# A nanobody against an ArsR/SmtB family transcription factor

A lone tyrosine, set in a helix between a glutamate one turn below and an arginine one turn above, was the landmark of this site. It belonged to our target, a metalloregulator of the ArsR/SmtB transcription factor family from Pseudomonadota.

The target sequence was: MQAVTIQPETIFRSLADETRLRIIHLMAVTGEEACLCELADSLLEPPYKLSRHLKILRQAGLLSSYKDGRWVYHRLVAEPACLETVYAAVRALPGPDQVYRADRARFGERMGLREDGRCRVGILSGKLKHRPGETGDGHETPSRHNGQTKHFGTKVAS

The starting nanobody was: EVQLVESGGGLVQAGGSLRLSCAASGRTSSILDSGWFRQAPGKERTFVARINLVINRTYYADSVKGRFTISRDNAKNTVYLQMNSLKPEDTAIYYCAASDRANGNPTYNYWGQGTQVTVSS

Predicted structure:
């Protein structure tokens, strides 16, 4: 394992949170990149809270992000290779198995809503569309995608 | 460590079918993704199909969509490739691959020995 230039304490500090561990665990066990809306529906957490957590993880060097149209995709940083050891440790945590299983199940459903591998559907859970004090957060996708759903390659329709 | 063993290859007429199997042994619970690649004589190894074992989603190369189906038997730790409507262009050594890494695509870190598929016209 080559030496890491990333500040080690920053990595662990960024992981010292239940929601951030759920985000990293979900992404580490699935190996998939995700949009905010997909993470919100998977974890059943409000997007404004998740945005804050994603920023912390990004600033710690664990996530990278890119924009494709109106969607921002997040993925685990793959290098340096020692980060894979961190992700393996997160996968091995003995956390609440029911929570992690539910996160994965909902994420799998969200992946089935993509068109051509790209996110097209905003947050589906009605209780997640509002935050305390109810104001638009600019992060929510308007209803431009009228609820039509296309399964990627139809093989998930089984 | 993980060991992968392919089986089911052989000679078949164009239009025919074959089912390949990839049996995994060892630390199979660590496997996150599994797939099939193929290498024709004198060519580079190319992607055929993969399955994300955690969320059970499948992905296919354009050249095989609609003809090939990847599937999984969790109880047997085995991944299958059902190949229908085979063409001479499908002739290749087919390799099973698996990954235990979060970003296993594009790298697979476990590979089988390969099984020959020959499609005669």
């Amino acid at each position: 394992m080559q030496a890491v230039t990333i500040q080690p304490e920053t990595i662990f500090r960024s992981l010292a949170d239940e929601t951030r561990l759920r985000i990293i665990h979900l992404m580490a066990v699935t190996g998939e990149e995700a949009c905010l809306c997909e993470l919100a529906d998977s974890l059943l957490e409000p997007p404004y809270k998740l945005s804050r957590h994603l920023k912390i993880l990004r600033q710690a060097g664990l996530l990278s992000s890119y924009k494709d149209g109106r969607w921002v995709y997040h993925r685990l940083v793959a290098e340096p290779a020692c980060l894979e050891t961190v992700y393996a440790a997160v996968r091995a945590l003995p956390g609440p198995d029911q929570v992690y299983r539910a996160d994965r199940a909902r994420f799998g459903e969200r992946m089935g809503l993509r068109e051509d591998g790209r996110c097209r559907v905003g947050i589906l859970s009605g209780k997640l569309k509002h935050r305390p004090g109810e104001t638009g957060d600019g992060h929510e996708t308007p209803s431009r995608h009228n609820g039509q759903t296309k399964h990627f390659g139809t093989k998930v329709a089984s | 460590e993980v060991q992968l063993v392919e089986s089911g290859g052989g000679l078949v007429q164009a239009g025919g079918s074959l089912r390949l199997s990839c049996a995994a042994s060892g630390r199979t619970s660590s496997i996150l993704d599994s797939g099939w690649f193929r290498q024709a004589p004198g060519k580079e190894r190319t992607f055929v199909a993969r399955i994300n074992l955690v969320i059970n989603r499948t992905y296919y190369a354009d050249s095989v969509k609609g003809r090939f189906t990847i599937s999984r038997d969790n109880a047997k730790n085995t991944v299958y490739l059902q190949m229908n409507s085979l063409k001479p262009e499908d002739t290749a050594i087919y390799y099973c691959a698996a990954s235990d890494r979060a970003n296993g695509n594009p790298t697979y870190n476990y590979w089988g020995q390969g099984t020959q598929v020959t499609v005669s016209s």

Every structure and outcome here was computed, with binding predicted from a model's assessment of the interface and never measured. A script chose the substitutions, making each variant from the running best. Numbering ran sequentially along each chain rather than by an antibody scheme.

## The CDR2 loop and its neighbours

The first variant, R50K, I55V and D100T, underperformed the starting design in silico. It made conservative changes in CDR2 and removed a negative charge from CDR3. Neither it nor the start could be placed reliably on the target, so contacts offered no explanation.

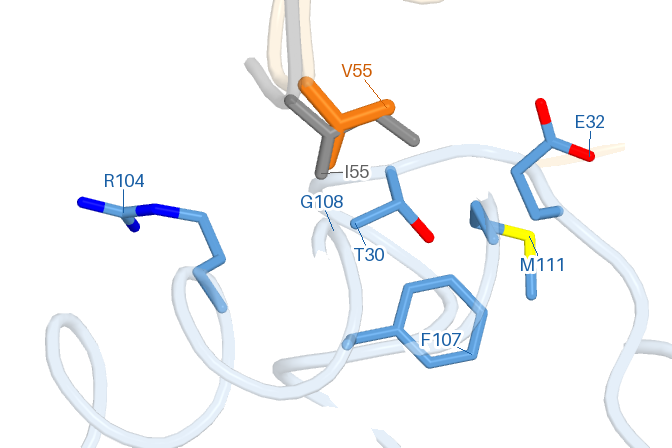
Binder substitution I55V near target T30, F107, G108 and M111, with the old side chain gray, the new one orange and target residues blue. Throughout, dashed lines are the polar contacts of just the one model drawn; the text counts only contacts that most of the models share.

Next, N52V, V54M and Y59K were predicted to diminish binding. CDR2 became more hydrophobic at two positions and traded a ring for a positive charge, and its placement stayed uncertain.

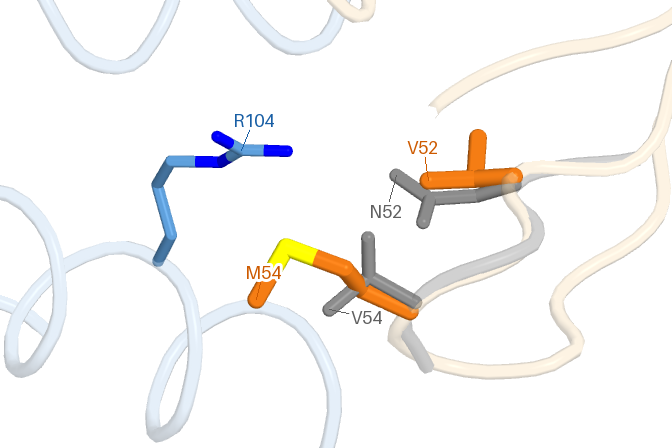
Binder substitutions V54M and N52V near target R104, with the old binder laid onto the new pose.

L32F, R50L and Y59F also underperformed the start in silico. All three added hydrophobic character, in CDR1 and CDR2, without producing a well-defined complex.

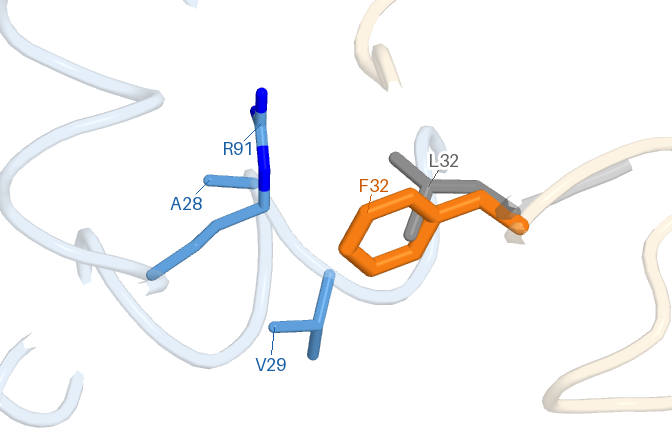
Binder substitution L32F near target A28, V29 and R91.

With R50P and N52L, predicted binding diminished again. Proline might have disturbed the strand leading into CDR2, but there was no trustworthy pose to check that against. The starting design remained the running best.

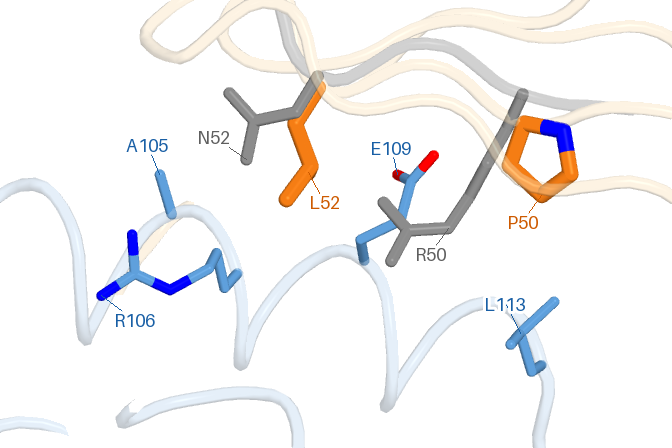
Binder substitutions N52L and R50P near target A105, R106, E109 and L113, with the old binder laid onto the new pose.

## The CDR3 tip and the target strand

N103S and G104F together outperformed the start in silico by a wide margin. The nanobody now took up a definite position. Its S103 lay against target L76, A78 and the landmark Y87, and hydrogen-bonded to target E84 through both backbone and side chain. Binder F104 rested on target E32, E33 and R75, while its backbone paired with that of target L76.

Serine can hydrogen-bond in a tight space, and a phenyl ring can cover the aliphatic stems of charged residues, so either could have contributed. Both were carried forward in the new running best.

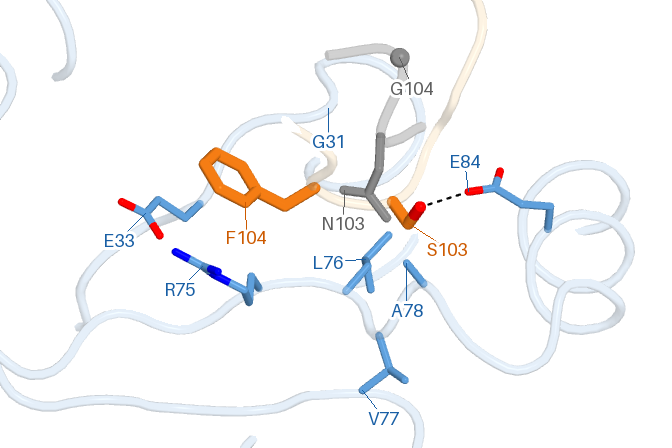
Binder substitutions N103S and G104F among target E33, R75, L76, A78 and E84.

L32S, N56E and S103G were predicted to diminish binding sharply, and the defined pose disappeared. Binder L32 had touched target V29, whereas N56 had no consistent partner. Glycine at 103 removed the hydroxyl that had reached target E84, a plausible cause, although losing the leucine could also have mattered.

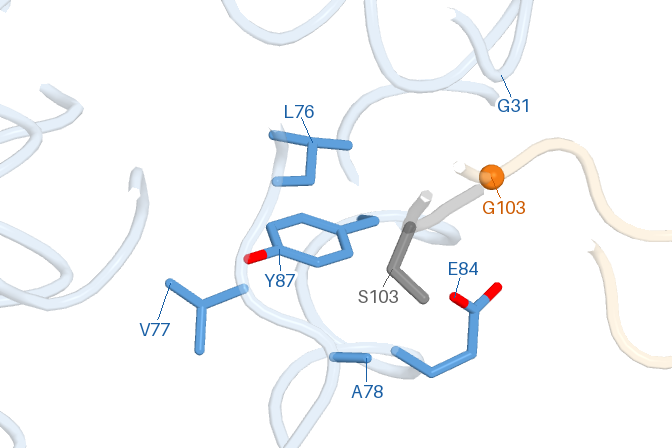
Binder substitution S103G near target L76, A78, E84 and Y87.

The variant with L32Y, R57S and F104G underperformed the running best in silico. Binder G104 kept the backbone bond to target L76 but lost the ring's packing. In a shifted pose, binder Y32 met target T30 and G31 instead of V29, and S57 only grazed target E32 and M111, where arginine had lain against M111 and G112. Binder A102 also left target Y87. Lost packing probably outweighed a new contact between binder Y59 and target G117.

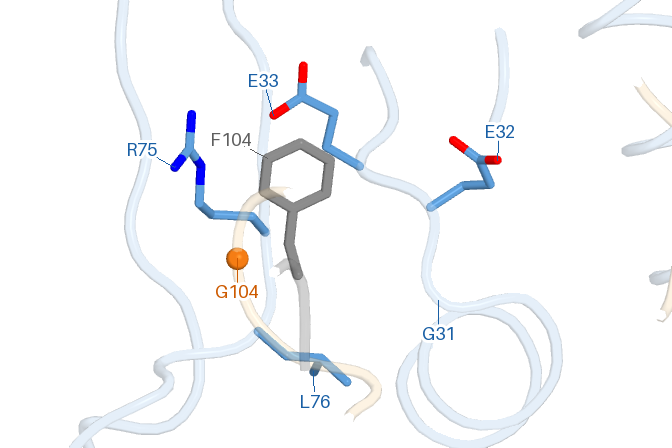
Binder substitution F104G near target E32, E33, R75 and L76.

## CDR1, CDR2 and the helix around target M111

D33Q, I55V and R57Y were predicted to boost binding. Binder D33 had sat close to target E32, acid beside acid; neutral glutamine removed that likely repulsion and hydrogen-bonded to the backbone of target G31. Along the target helix, binder V55 kept G108 but gave up F107 and M111, while binder Y57 lay against M111, a methionine well suited to an aromatic partner.

The pose shifted, bringing binder N52 against target E32 and binder Y59 against target D116 and G117. Charge relief was an attractive explanation, but no substitution was tested alone. All three entered the running best.

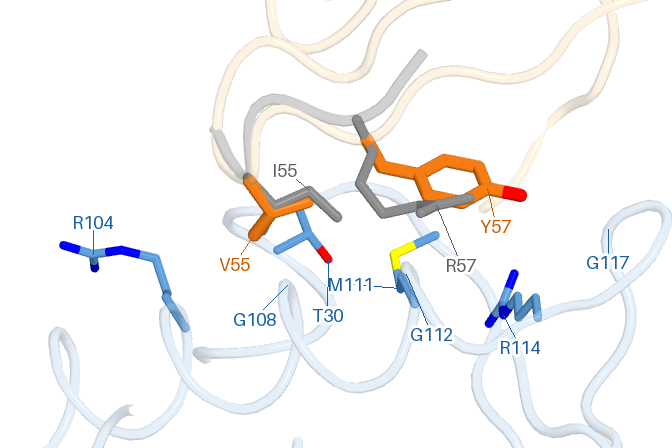
Binder substitutions R57Y and I55V near target R104, G108, M111 and G112.

I31L and N56D left predicted binding essentially unchanged. Neither position engaged the target consistently, before or after, which fitted their tolerance of a reshaped side chain and an added charge. The pair was not kept.

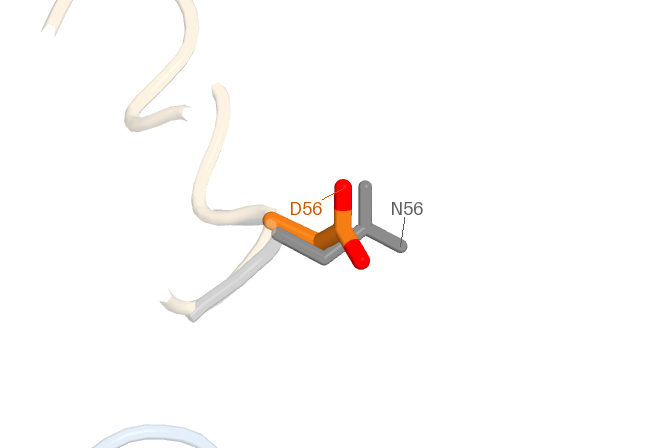
Binder substitution N56D, with no target residue close enough to be drawn.

## The surface between target E32 and E84

Q33L, R50K and S103F heavily underperformed the running best in silico. Leucine could not make glutamine's hydrogen bond to target G31, and lysine did not reproduce the salt bridge from binder R50 to target E32. Binder F103 touched target A78, E84 and Y87 but made neither of serine's bonds to E84, and neighbouring binder A102 lost its hold on E84 and Y87. New CDR2 contacts, including a hydrogen bond from Y59 to target E32, apparently could not compensate.

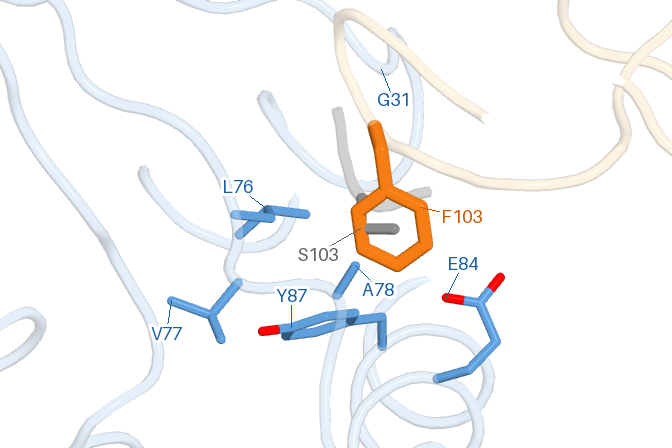
Binder substitution S103F near target L76, A78, E84 and Y87.

Predicted binding diminished with V54I and F104I. Binder I54 touched target V29 and T30, as valine had. Binder I104 still reached target E33 and R75 but lost E32 and the backbone bond to L76, and binder Y59 left target D116. The contacts pointed towards position 104, where a beta-branched side chain may have fitted the strand less well than a flat ring.

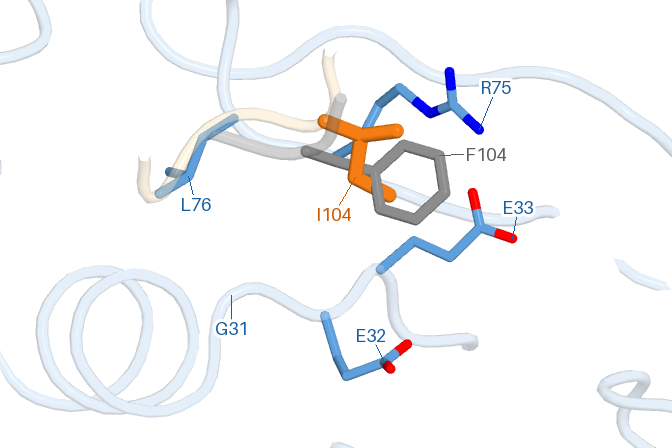
Binder substitution F104I near target E32, E33, R75 and L76.

N52F, V55P and A102T underperformed badly in silico, leaving no dependable pose. Binder N52 had hydrogen-bonded to target E32 and the T30 backbone, which a phenyl ring could not do. Proline constrained the loop where V55 had met target G108, and threonine added bulk where A102 had nestled against target A28 and Y87. Any of these might have unseated the nanobody.

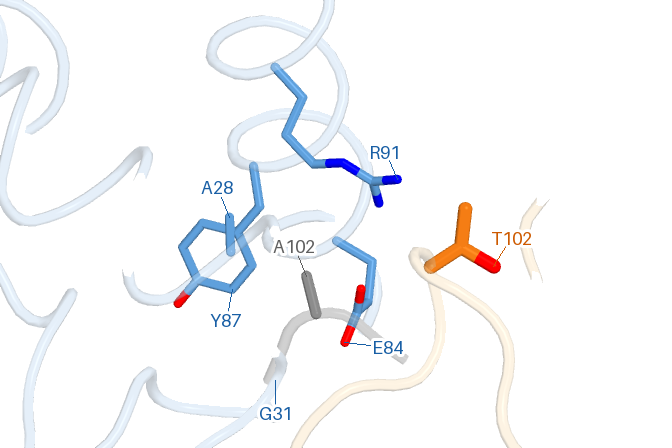
Binder substitution A102T near target A28, E84 and Y87, with the variant laid onto the earlier design's pose.

L32Y with F104A was predicted to diminish binding greatly. Binder A104 retained target E33 and the backbone bond to L76, but no longer reached E32 or R75. As the pose moved, binder Y32 merely brushed target A28 through G31 and R91, replacing leucine's packing against V29, and framework W111 met target V156. Both variants that cut position 104 down to glycine or alanine also carried L32Y, so the two effects could not be separated.

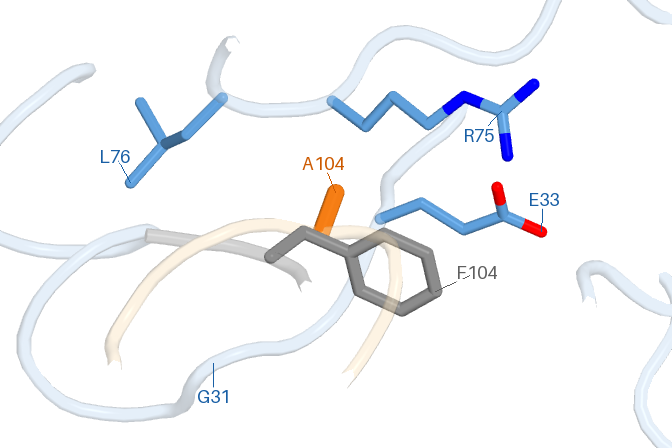
Binder substitution F104A near target E33, R75 and L76, with the old binder laid onto the new pose.

Y57S and S103T underperformed in silico by a large margin. Binder T103 kept a side-chain hydrogen bond to target E84 but lost the backbone one, perhaps because of its extra methyl. Binder S57 gave up target M111 and bonded to target E32, as did binder Y59, while binder R50 and N52 lost their grip on that glutamate. This exchange of partners may have been costly, even though binder V55 gained contact with target T30 and M111.

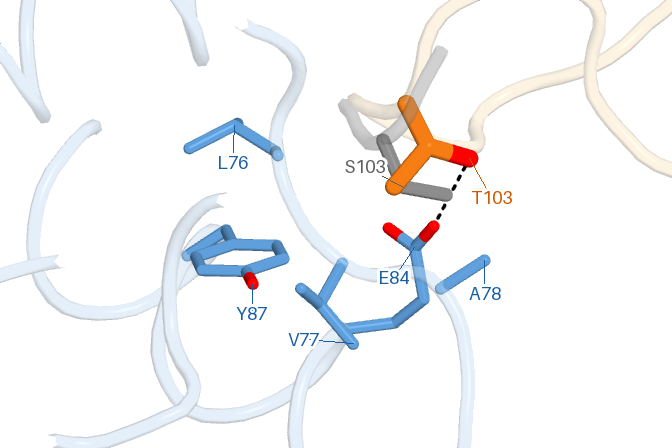
Binder substitution S103T near target L76, A78, E84 and Y87.

## The flanks of the CDR3 tip

I31L, S99D and N105S outperformed the running best in silico and were kept. None of these positions had held a steady contact, and L31 still had none. Binder D99 lightly touched target K155, a complementary charge, and binder S105 made a backbone hydrogen bond to the same lysine.

More of the target's C-terminal tail joined in: binder P106 paired backbones with target V156, and framework F37 and R45 met target V156 and A157, respectively. This broader interface probably outweighed the packing that binder N52 and F104 lost against target E32.

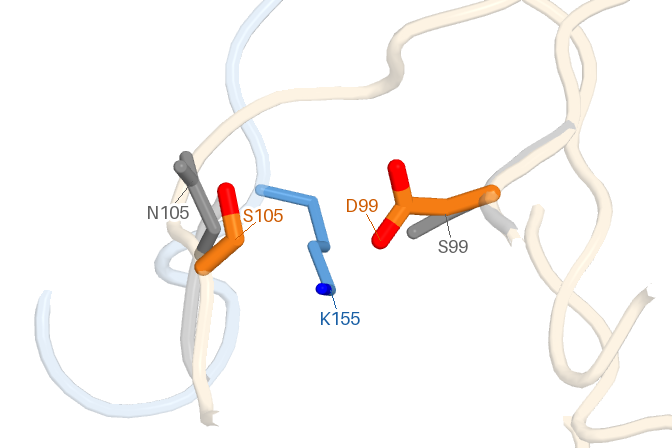
Binder substitutions N105S and S99D near target K155, with the old binder laid onto the new pose.

## The whole interface

That variant was the best overall. Carrying I31L, D33Q, I55V, R57Y, S99D, N103S, G104F and N105S, it far outperformed the start in silico and had a confidently modelled interface.

Its sequence was: EVQLVESGGGLVQAGGSLRLSCAASGRTSSLLQSGWFRQAPGKERTFVARINLVVNYTYYADSVKGRFTISRDNAKNTVYLQMNSLKPEDTAIYYCAADDRASFSPTYNYWGQGTQVTVSS

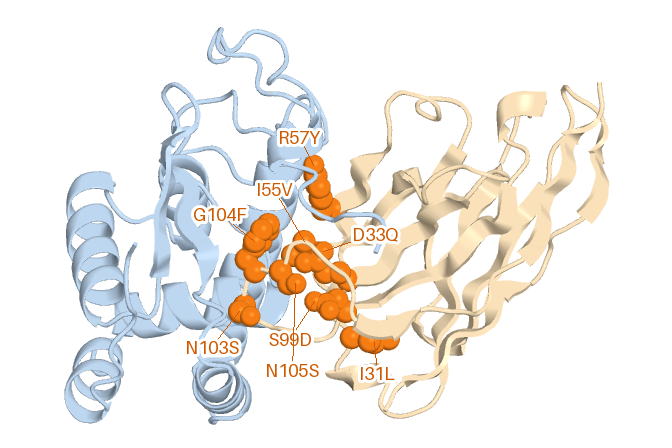
The final complex, with the target pale blue, the binder pale orange and side chains that differ from the start shown as orange spheres.

So what did this target want from a binder? In CDR3, the predictions favored small residues followed by an aromatic one: A102 against target A28 and Y87, S103 bonded to target E84, and F104 across target E33 and R75, its backbone paired with L76.

Around target E32, they favored polar or positive binder residues, with Q33 and N52 making hydrogen bonds and R50 a salt bridge. Binder L32, V54, V55, Y57 and Y59 supplied the surrounding packing, while CDR3, carrying D99 and S105, joined the framework in holding the target's tail.

The predictions argued against an acid at binder position 33, glycine or larger replacements for S103, smaller side chains in place of F104, and hydrophobic replacements for the polar residues around target E32. Because every variant combined substitutions, these preferences remained inferences about each position.